# Mutations in a minibinder against an Odoribacteraceae DUF4279 protein

The target is a DUF4279 domain-containing protein from Odoribacteraceae.

Target sequence: MIMEIDSYYFKISCELAITSEEVSVTDITKQLGVAPDRFFTKGQIFQSKHSGTQGEKTYNLWAISSSESIFEYENITSSLNELRSVLTGREDILRAMKLDVRYDTTLTIWIETDDAGIGLEIQEHDITFFNLVNYVHFTFLPNKIIDRDILG

Starting binder sequence: MSDEDEEIVEKAMSLLQALVKLLSEDDPDAEYEIEVERDDDFIRIFAERFKPGRPFRITFEIVL

Co-folded model of the target and the binder:
């Protein structure tokens, strides 16, 4: 077999984060019936990695994430489907949170690639999911080495 | 800004504008403000829908 490496690789993951200054992580969990993968609580003390100073969380965070997967195209749909599967039946709750000023809901999509350019492939189901949240954030990291053996 | 960076910004802007059009189908009167923010480490392009009530924003962040 002759292998020519001219395909690009894309390491993709996504996260749904719900933040609130007023509503606790426990209450968000109860409303959704879904435990977070990552959270912090308003008042929690942390040390800033950037400045080295100590700070205090000023809001609550509840978040779930997809796995990190490697594809040969910008397959954000596969990563978004992981979140959509966990959130099956909770769409009306997300719509209510989107309209409620106590919450900010953010869907973040990371696309790391050895391609120098950027691109997207978006399906209709992805658009439906984007409409459930306040903010959609794409982070593109082009010109990166994608080591499939180490990253799994 | 290098010529390569300018090409990335133009592509990102085109993709963002296409995505905004798709997301606007449920409110064809929606107005979006588009802003570009950059420094040596990143380029950010924002499209924000201003409406009474809750904002909606799409961000393309390109890490350089």
């Amino acid at each position: 077999m002759i292998m020519e490496i001219d395909s690009y690789y894309f390491k993709i993951s996504c996260e749904l984060a719900i933040t609130s200054e007023e509503v606790s992580v426990t209450d968000i969990t109860k409303q959704l019936g879904v435990a977070p993968d990552r959270f912090f609580t308003k008042g929690q003390i942390f040390q800033s990695k950037h400045s080295g100073t100590q700070g205090e969380k000023t809001y609550n965070l509840w978040a779930i994430s997809s796995s990190e997967s490697i594809f040969e195209y910008e397959n954000i749909t596969s990563s978004l489907n992981e979140l959509r599967s966990v959130l099956t039946g909770r769409e009306d709750i997300l719509r209510a949170m989107k309209l409620d000023v106590r919450y900010d809901t953010t869907l973040t999509i990371w696309i790391e690639t050895d391609d120098a350019g950027i691109g997207l492939e978006i399906q209709e189901h992805d658009i439906t999911f984007f409409n459930l949240v306040n903010y959609v954030h794409f982070t593109f990291l082009p010109n990166k080495i994608i080591d499939r053996d180490i990253l799994g | 800004m290098s010529d390569e960076d300018e090409e990335i910004v133009e592509k990102a802007m085109s993709l963002l504008q296409a995505l905004v059009k798709l997301l606007s189908e449920d409110d064809p009167d929606a107005e979006y403000e588009i802003e570009v923010e950059r420094d040596d480490d990143f380029i950010r392009i924002f499209a924000e829908r201003f409406k009474p009530g809750r904002p909606f924003r799409i961000t393309f962040e390109i890490v350089l």

All structures, and every verdict on whether a mutation strengthens, weakens or maintains binding, are computed rather than measured.

## 1. L19I, L22F, R54Y, P55A

Together, L19I, L22F, R54Y and P55A have a strongly negative predicted effect. Binder R54, on the third strand, forms a salt bridge with target D104 and hydrogen bonds with N134 and the backbone of K98 and Y103. Tyrosine only rests against target K98 and L99. On the binder helix, I19 keeps target I122 but loses F130 and F138. These losses plausibly outweigh the new contacts of binder F22 and A55, although no mutation is isolated.

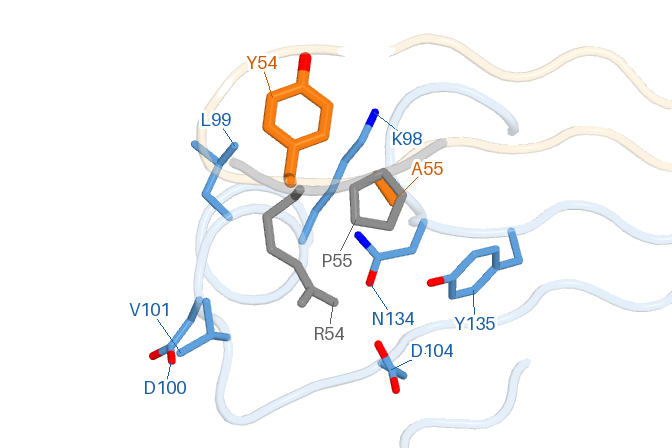
R54Y and P55A near target K98, D104 and N134, with old side chains gray, new ones orange and target residues blue. Each close-up shows one of several predicted models, with close polar atoms joined by dashes; the description keeps to bonds found in a majority of the models.

## 2. L15V, L23V, P55A, I62M

The candidate with L15V, L23V, P55A and I62M comes out far behind in the prediction. Originally, binder L15 meets target I118 and G119, binder L23 meets I127, and binder I62 meets I118, F140 and P142. The mutant cannot be placed reliably on the target, so its contacts offer no explanation.

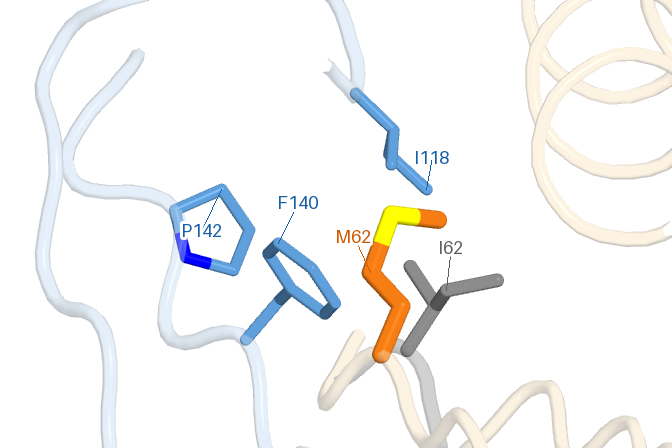
I62M beside target I118, F140 and P142.

## 3. K51E, P55L

The predicted effect of K51E with P55L is positive, and this candidate replaces the start as the running best. Binder E51, on the second strand, gains a salt bridge to target K98, while binder R49 no longer lies close to that like charge. Binder L55 settles against target Y135, which proline only grazed. Both charge matching and added packing may contribute.

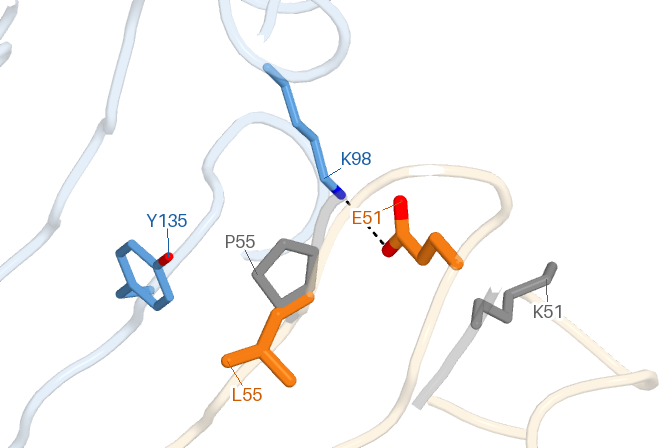
K51E and P55L with target K98 and Y135.

## 4. A12Y, I34V

A12Y with I34V leaves the prediction level, and neither is retained. On the helix, binder Y12 reaches target I118 and F140, but binder K11 and L15 lose their packing against I118, so one contact may simply replace others. Binder position 34 has no lasting target contact in either form.

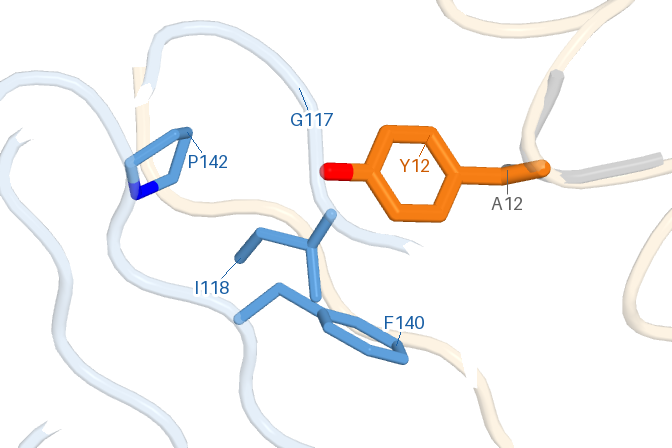
A12Y among target G117, I118, F140 and P142.

## 5. A12Y, P52E, F56V, E61Q

Combining A12Y, P52E, F56V and E61Q puts the candidate ahead in the prediction, and all four enter the running best. Binder Y12 packs against target I118 and F140 and hydrogen-bonds to the I118 backbone, while binder loop residue E52 gains target L99. Binder V56 gives up phenylalanine's packing against target N134 and V136. Binder Q61 loses a hydrogen bond to target T139 but preserves the backbone pairing with F138 and F140. Since A12Y brings no gain in candidate 4, the credit belongs to the combination.

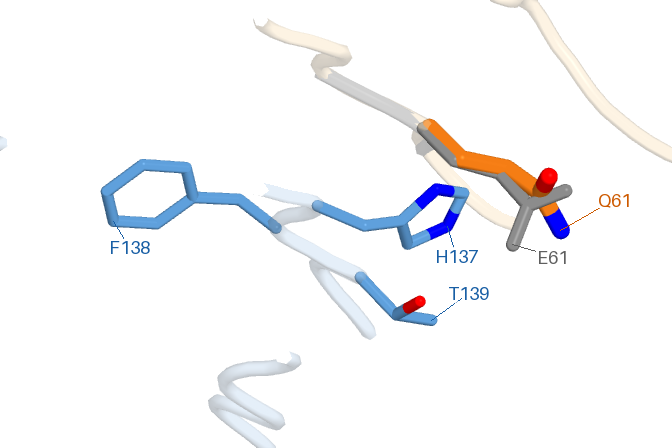
E61Q alongside target H137, F138 and T139.

## 6. E4R, K11R

E4R and K11R have a neutral predicted effect and are not kept. Binder position 4 still makes no steady target contact. Binder R11 lies against target G117, which lysine only brushed, apparently too small an addition to matter.

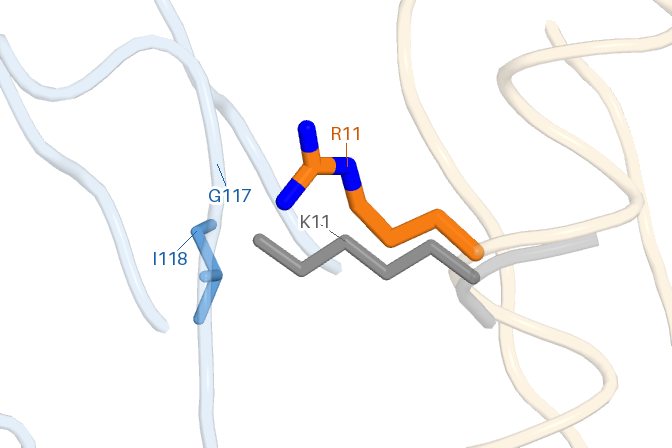
K11R near target G117 and I118.

## 7. L23M, D26G

With L23M and D26G, the prediction is about unchanged, so the running best stands. Binder M23 preserves leucine's hydrophobic contacts with target I127 and F130, which may explain the tolerance. Its extra packing and backbone hydrogen bond with target N131 bring no evident benefit, and binder loop position 26 stays unengaged.

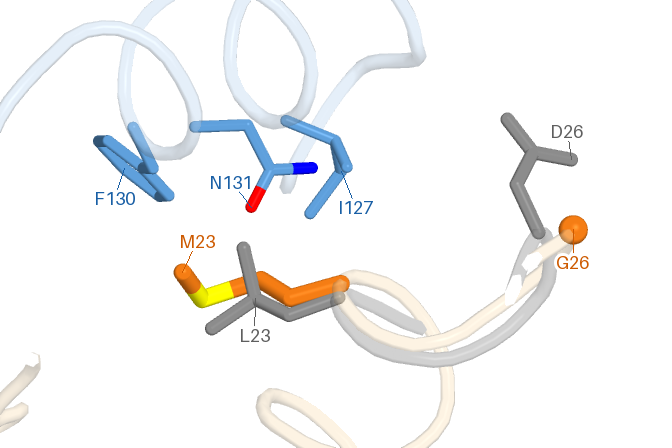
L23M and D26G with target I127, F130 and N131.

## 8. L23Y, I62T

L23Y paired with I62T falls far behind in the prediction. Binder Y23 still touches target I127 and F130, but binder L19 loses F130. Binder T62 trades hydrophobic packing against target F140 and P142 for a hydrogen bond to the F140 backbone, and binder V63 loses its own backbone bond there. A loosened strand end and a disturbed helix contact may both be responsible.

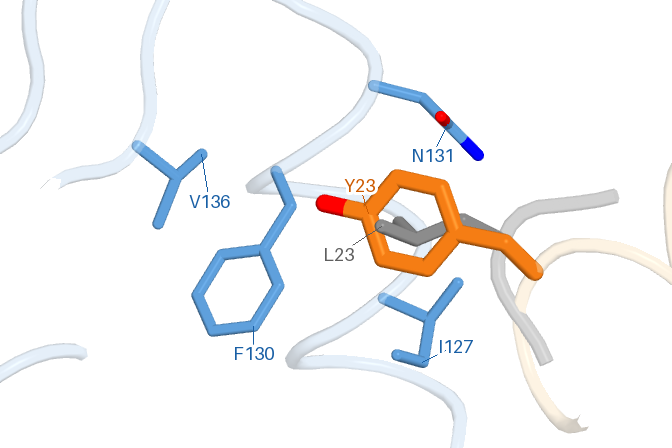
L23Y among target I127, F130, N131 and V136.

## 9. E52D, F60E

For E52D with F60E, the predicted effect is neutral, and neither is adopted. Binder D52 maintains contact with target L99. Binder E60 retains target F140 but loses L120 and F138, while binder K11 gains G117 and I118. A charge beside hydrophobic residues is usually costly, and the contacts do not clearly explain this tolerance.

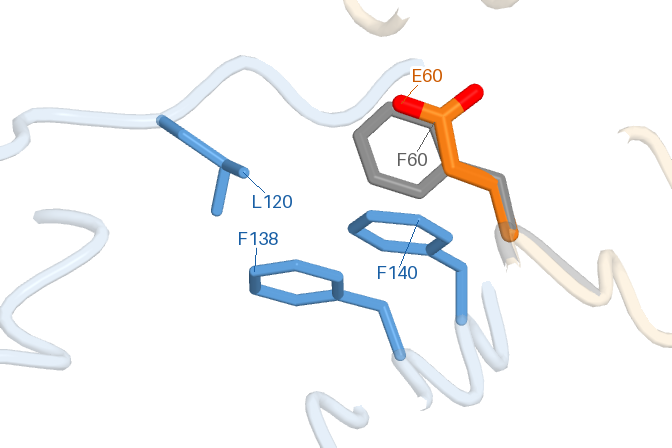
F60E beside target L120, F138 and F140.

## 10. E51Q, L55N

The E51Q and L55N candidate draws level in the prediction and is set aside. Binder Q51 loses the salt bridge to target K98, and binder N55 only skims Y135. Neither contact gained in candidate 3 therefore appears essential in this background.

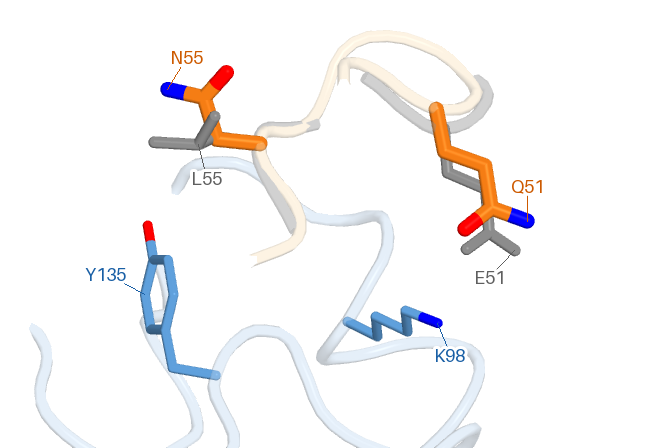
E51Q and L55N with target K98 and Y135.

## 11. R54W, R57Y

R54W and R57Y produce a large negative predicted effect. Binder W54 keeps only target L99, losing the D104 salt bridge and the bonds to the backbone of K98, D100 and Y103. Binder Y57 loses its backbone pairing with target N134, and binder E51 and E52 also disengage. The bulky rings may unsettle this whole region.

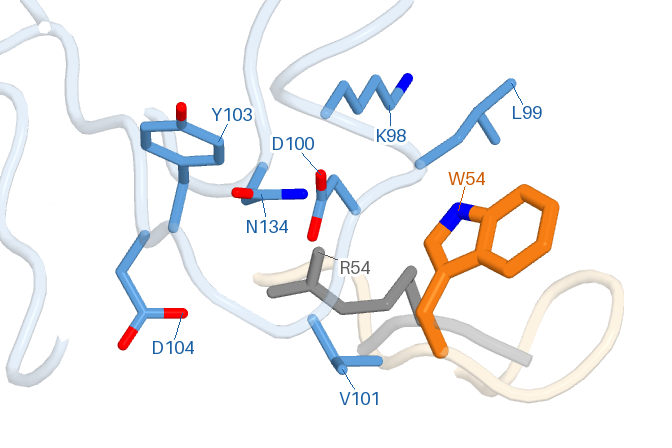
R54W near target K98, L99, D100, Y103 and D104.

## 12. K11E, R54Y

Carrying K11E and R54Y, this candidate comes out behind in the prediction. Binder position 11 has little contact to lose, making R54Y the likelier cause. Tyrosine touches target L99 without replacing arginine's polar network, and binder E51 and E52 again lose target K98 and L99.

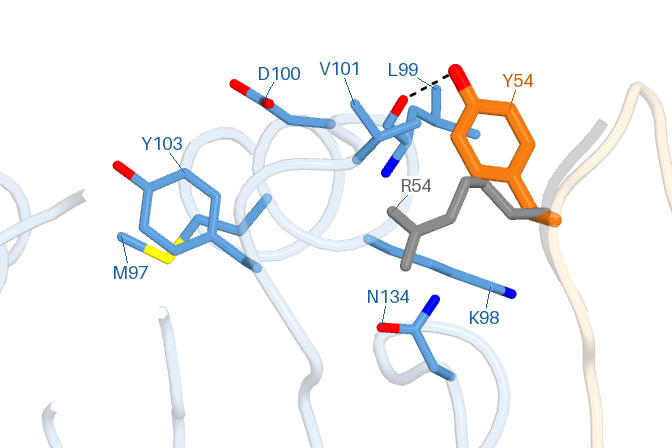
R54Y near target K98, L99, D100 and Y103.

## 13. K11R, L55K

K11R with L55K makes no appreciable predicted difference, and the running best is unchanged. Binder R11 only grazes target G117. Binder K55 still lies against target Y135, its aliphatic stem presumably standing in for leucine.

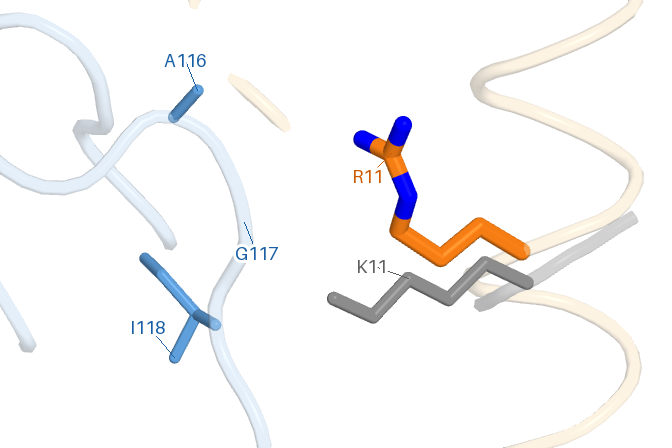
K11R beside target A116, G117 and I118.

## 14. K11R, L23V, R54V, F60Y

K11R, L23V, R54V and F60Y together come out even in the prediction and are not carried forward. Binder V54 loses arginine's polar network, but binder E51 and E52 keep their contacts, unlike in candidates 11 and 12. Binder V23 retains target I127 and F130, and binder Y60 retains F138 and F140. New hydrogen bonds from binder R11 to the target A116 backbone, and from binder V23 to target N131, may offer compensation.

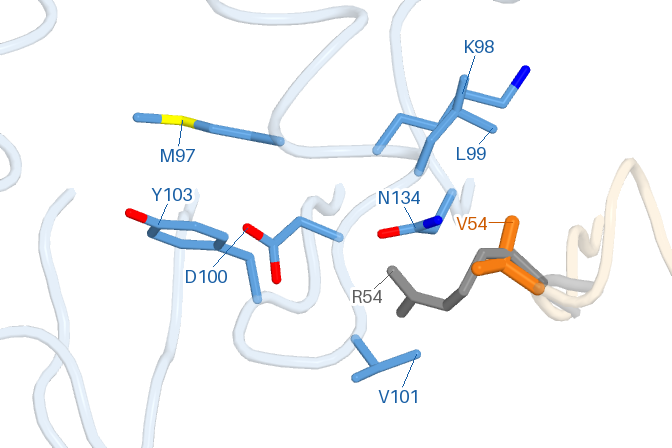
R54V near target K98, L99, V101 and Y103.

## 15. K11R, Y12R, L23N, R54L

The predicted effect of K11R, Y12R, L23N and R54L is strongly negative. Binder R12 keeps target F140 but loses I118. Binder N23 exchanges packing against target I127 and F130 for a hydrogen bond to N131, and binder L54 touches only L99. Because candidate 14 tolerates K11R and an aliphatic residue at 54, the lost helix contacts are plausible contributors.

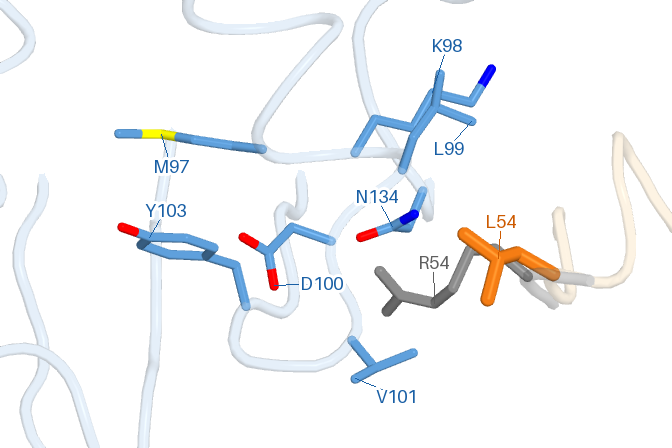
R54L near target K98, L99, V101 and Y103.

## 16. L15N, L19M

L15N and L19M leave predicted binding about the same, and neither is kept. Binder M19 covers target I122, F130 and F138 as leucine does. Binder N15 replaces packing against target G119 with hydrogen bonds to the backbone of I118 and L120, suggesting that accessible backbone here can satisfy a polar side chain.

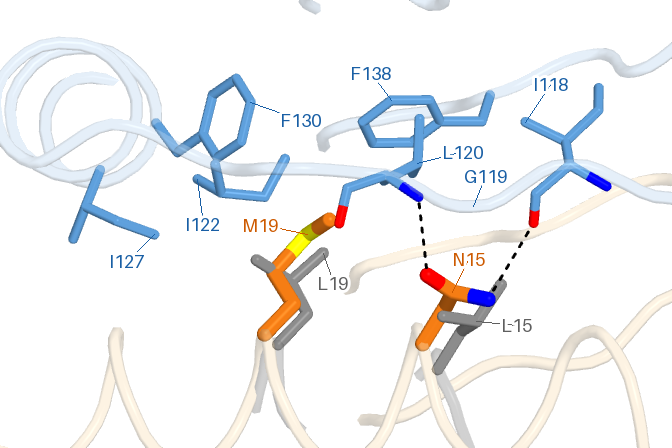
L15N and L19M with target I118, L120, I122, F130 and F138.

## 17. L23Y, V56Q

L23Y with V56Q comes out behind in the prediction. Binder Y23 keeps target F130 but loses I127, while binder position 56 remains marginal. Both candidates containing L23Y fall behind, suggesting that the ring fits poorly, although it is never tested alone.

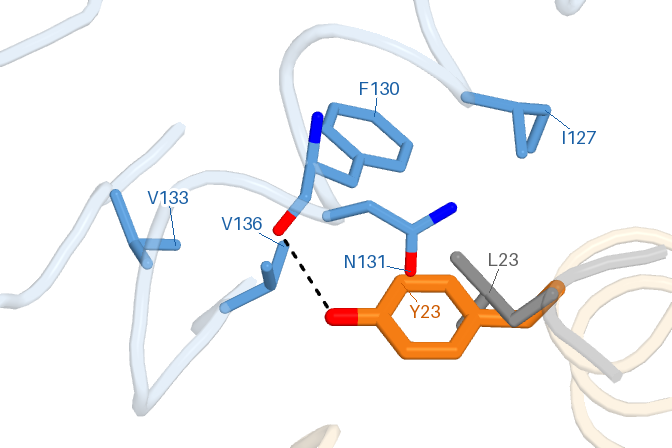
L23Y among target I127, F130, N131, V133 and V136.

## Final design and what the predictions favor

Candidate 5 is the overall best. It carries A12Y, K51E, P52E, P55L, F56V and E61Q, comes out ahead of the start in the prediction, and has a confidently modelled interface.

Final sequence: MSDEDEEIVEKYMSLLQALVKLLSEDDPDAEYEIEVERDDDFIRIFAERFEEGRLVRITFQIVL

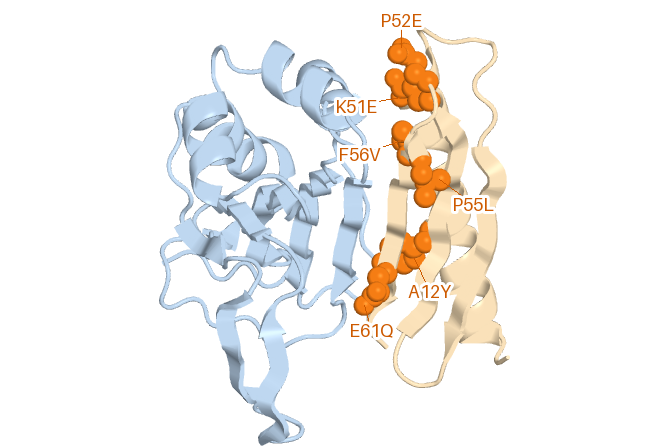
The final complex, with the target pale blue, the binder pale orange and side chains that differ from the start as orange spheres.

The predictions favor a binder strand whose positions 57, 59, 61 and 63 pair with the backbone of target N134, V136, F138 and F140. Isoleucine at binder position 62 covers target F140 and P142, and both candidates replacing it fall far behind, though alongside other mutations.

On the binder helix, they favor tyrosine at 12 against target I118 and F140, leucine or methionine at 19 against I122, F130 and F138, and an aliphatic residue at 23 against I127 and F130.

Around target K98 to D104, they favor arginine at binder position 54 for its salt bridge and hydrogen bonds, although valine is tolerated in one combination. Binder positions 11, 51 and 55 appear more permissive. The changes to avoid, judging from combined mutations, are aromatic residues at 54, tyrosine or asparagine at 23, and anything that breaks the strand pairing.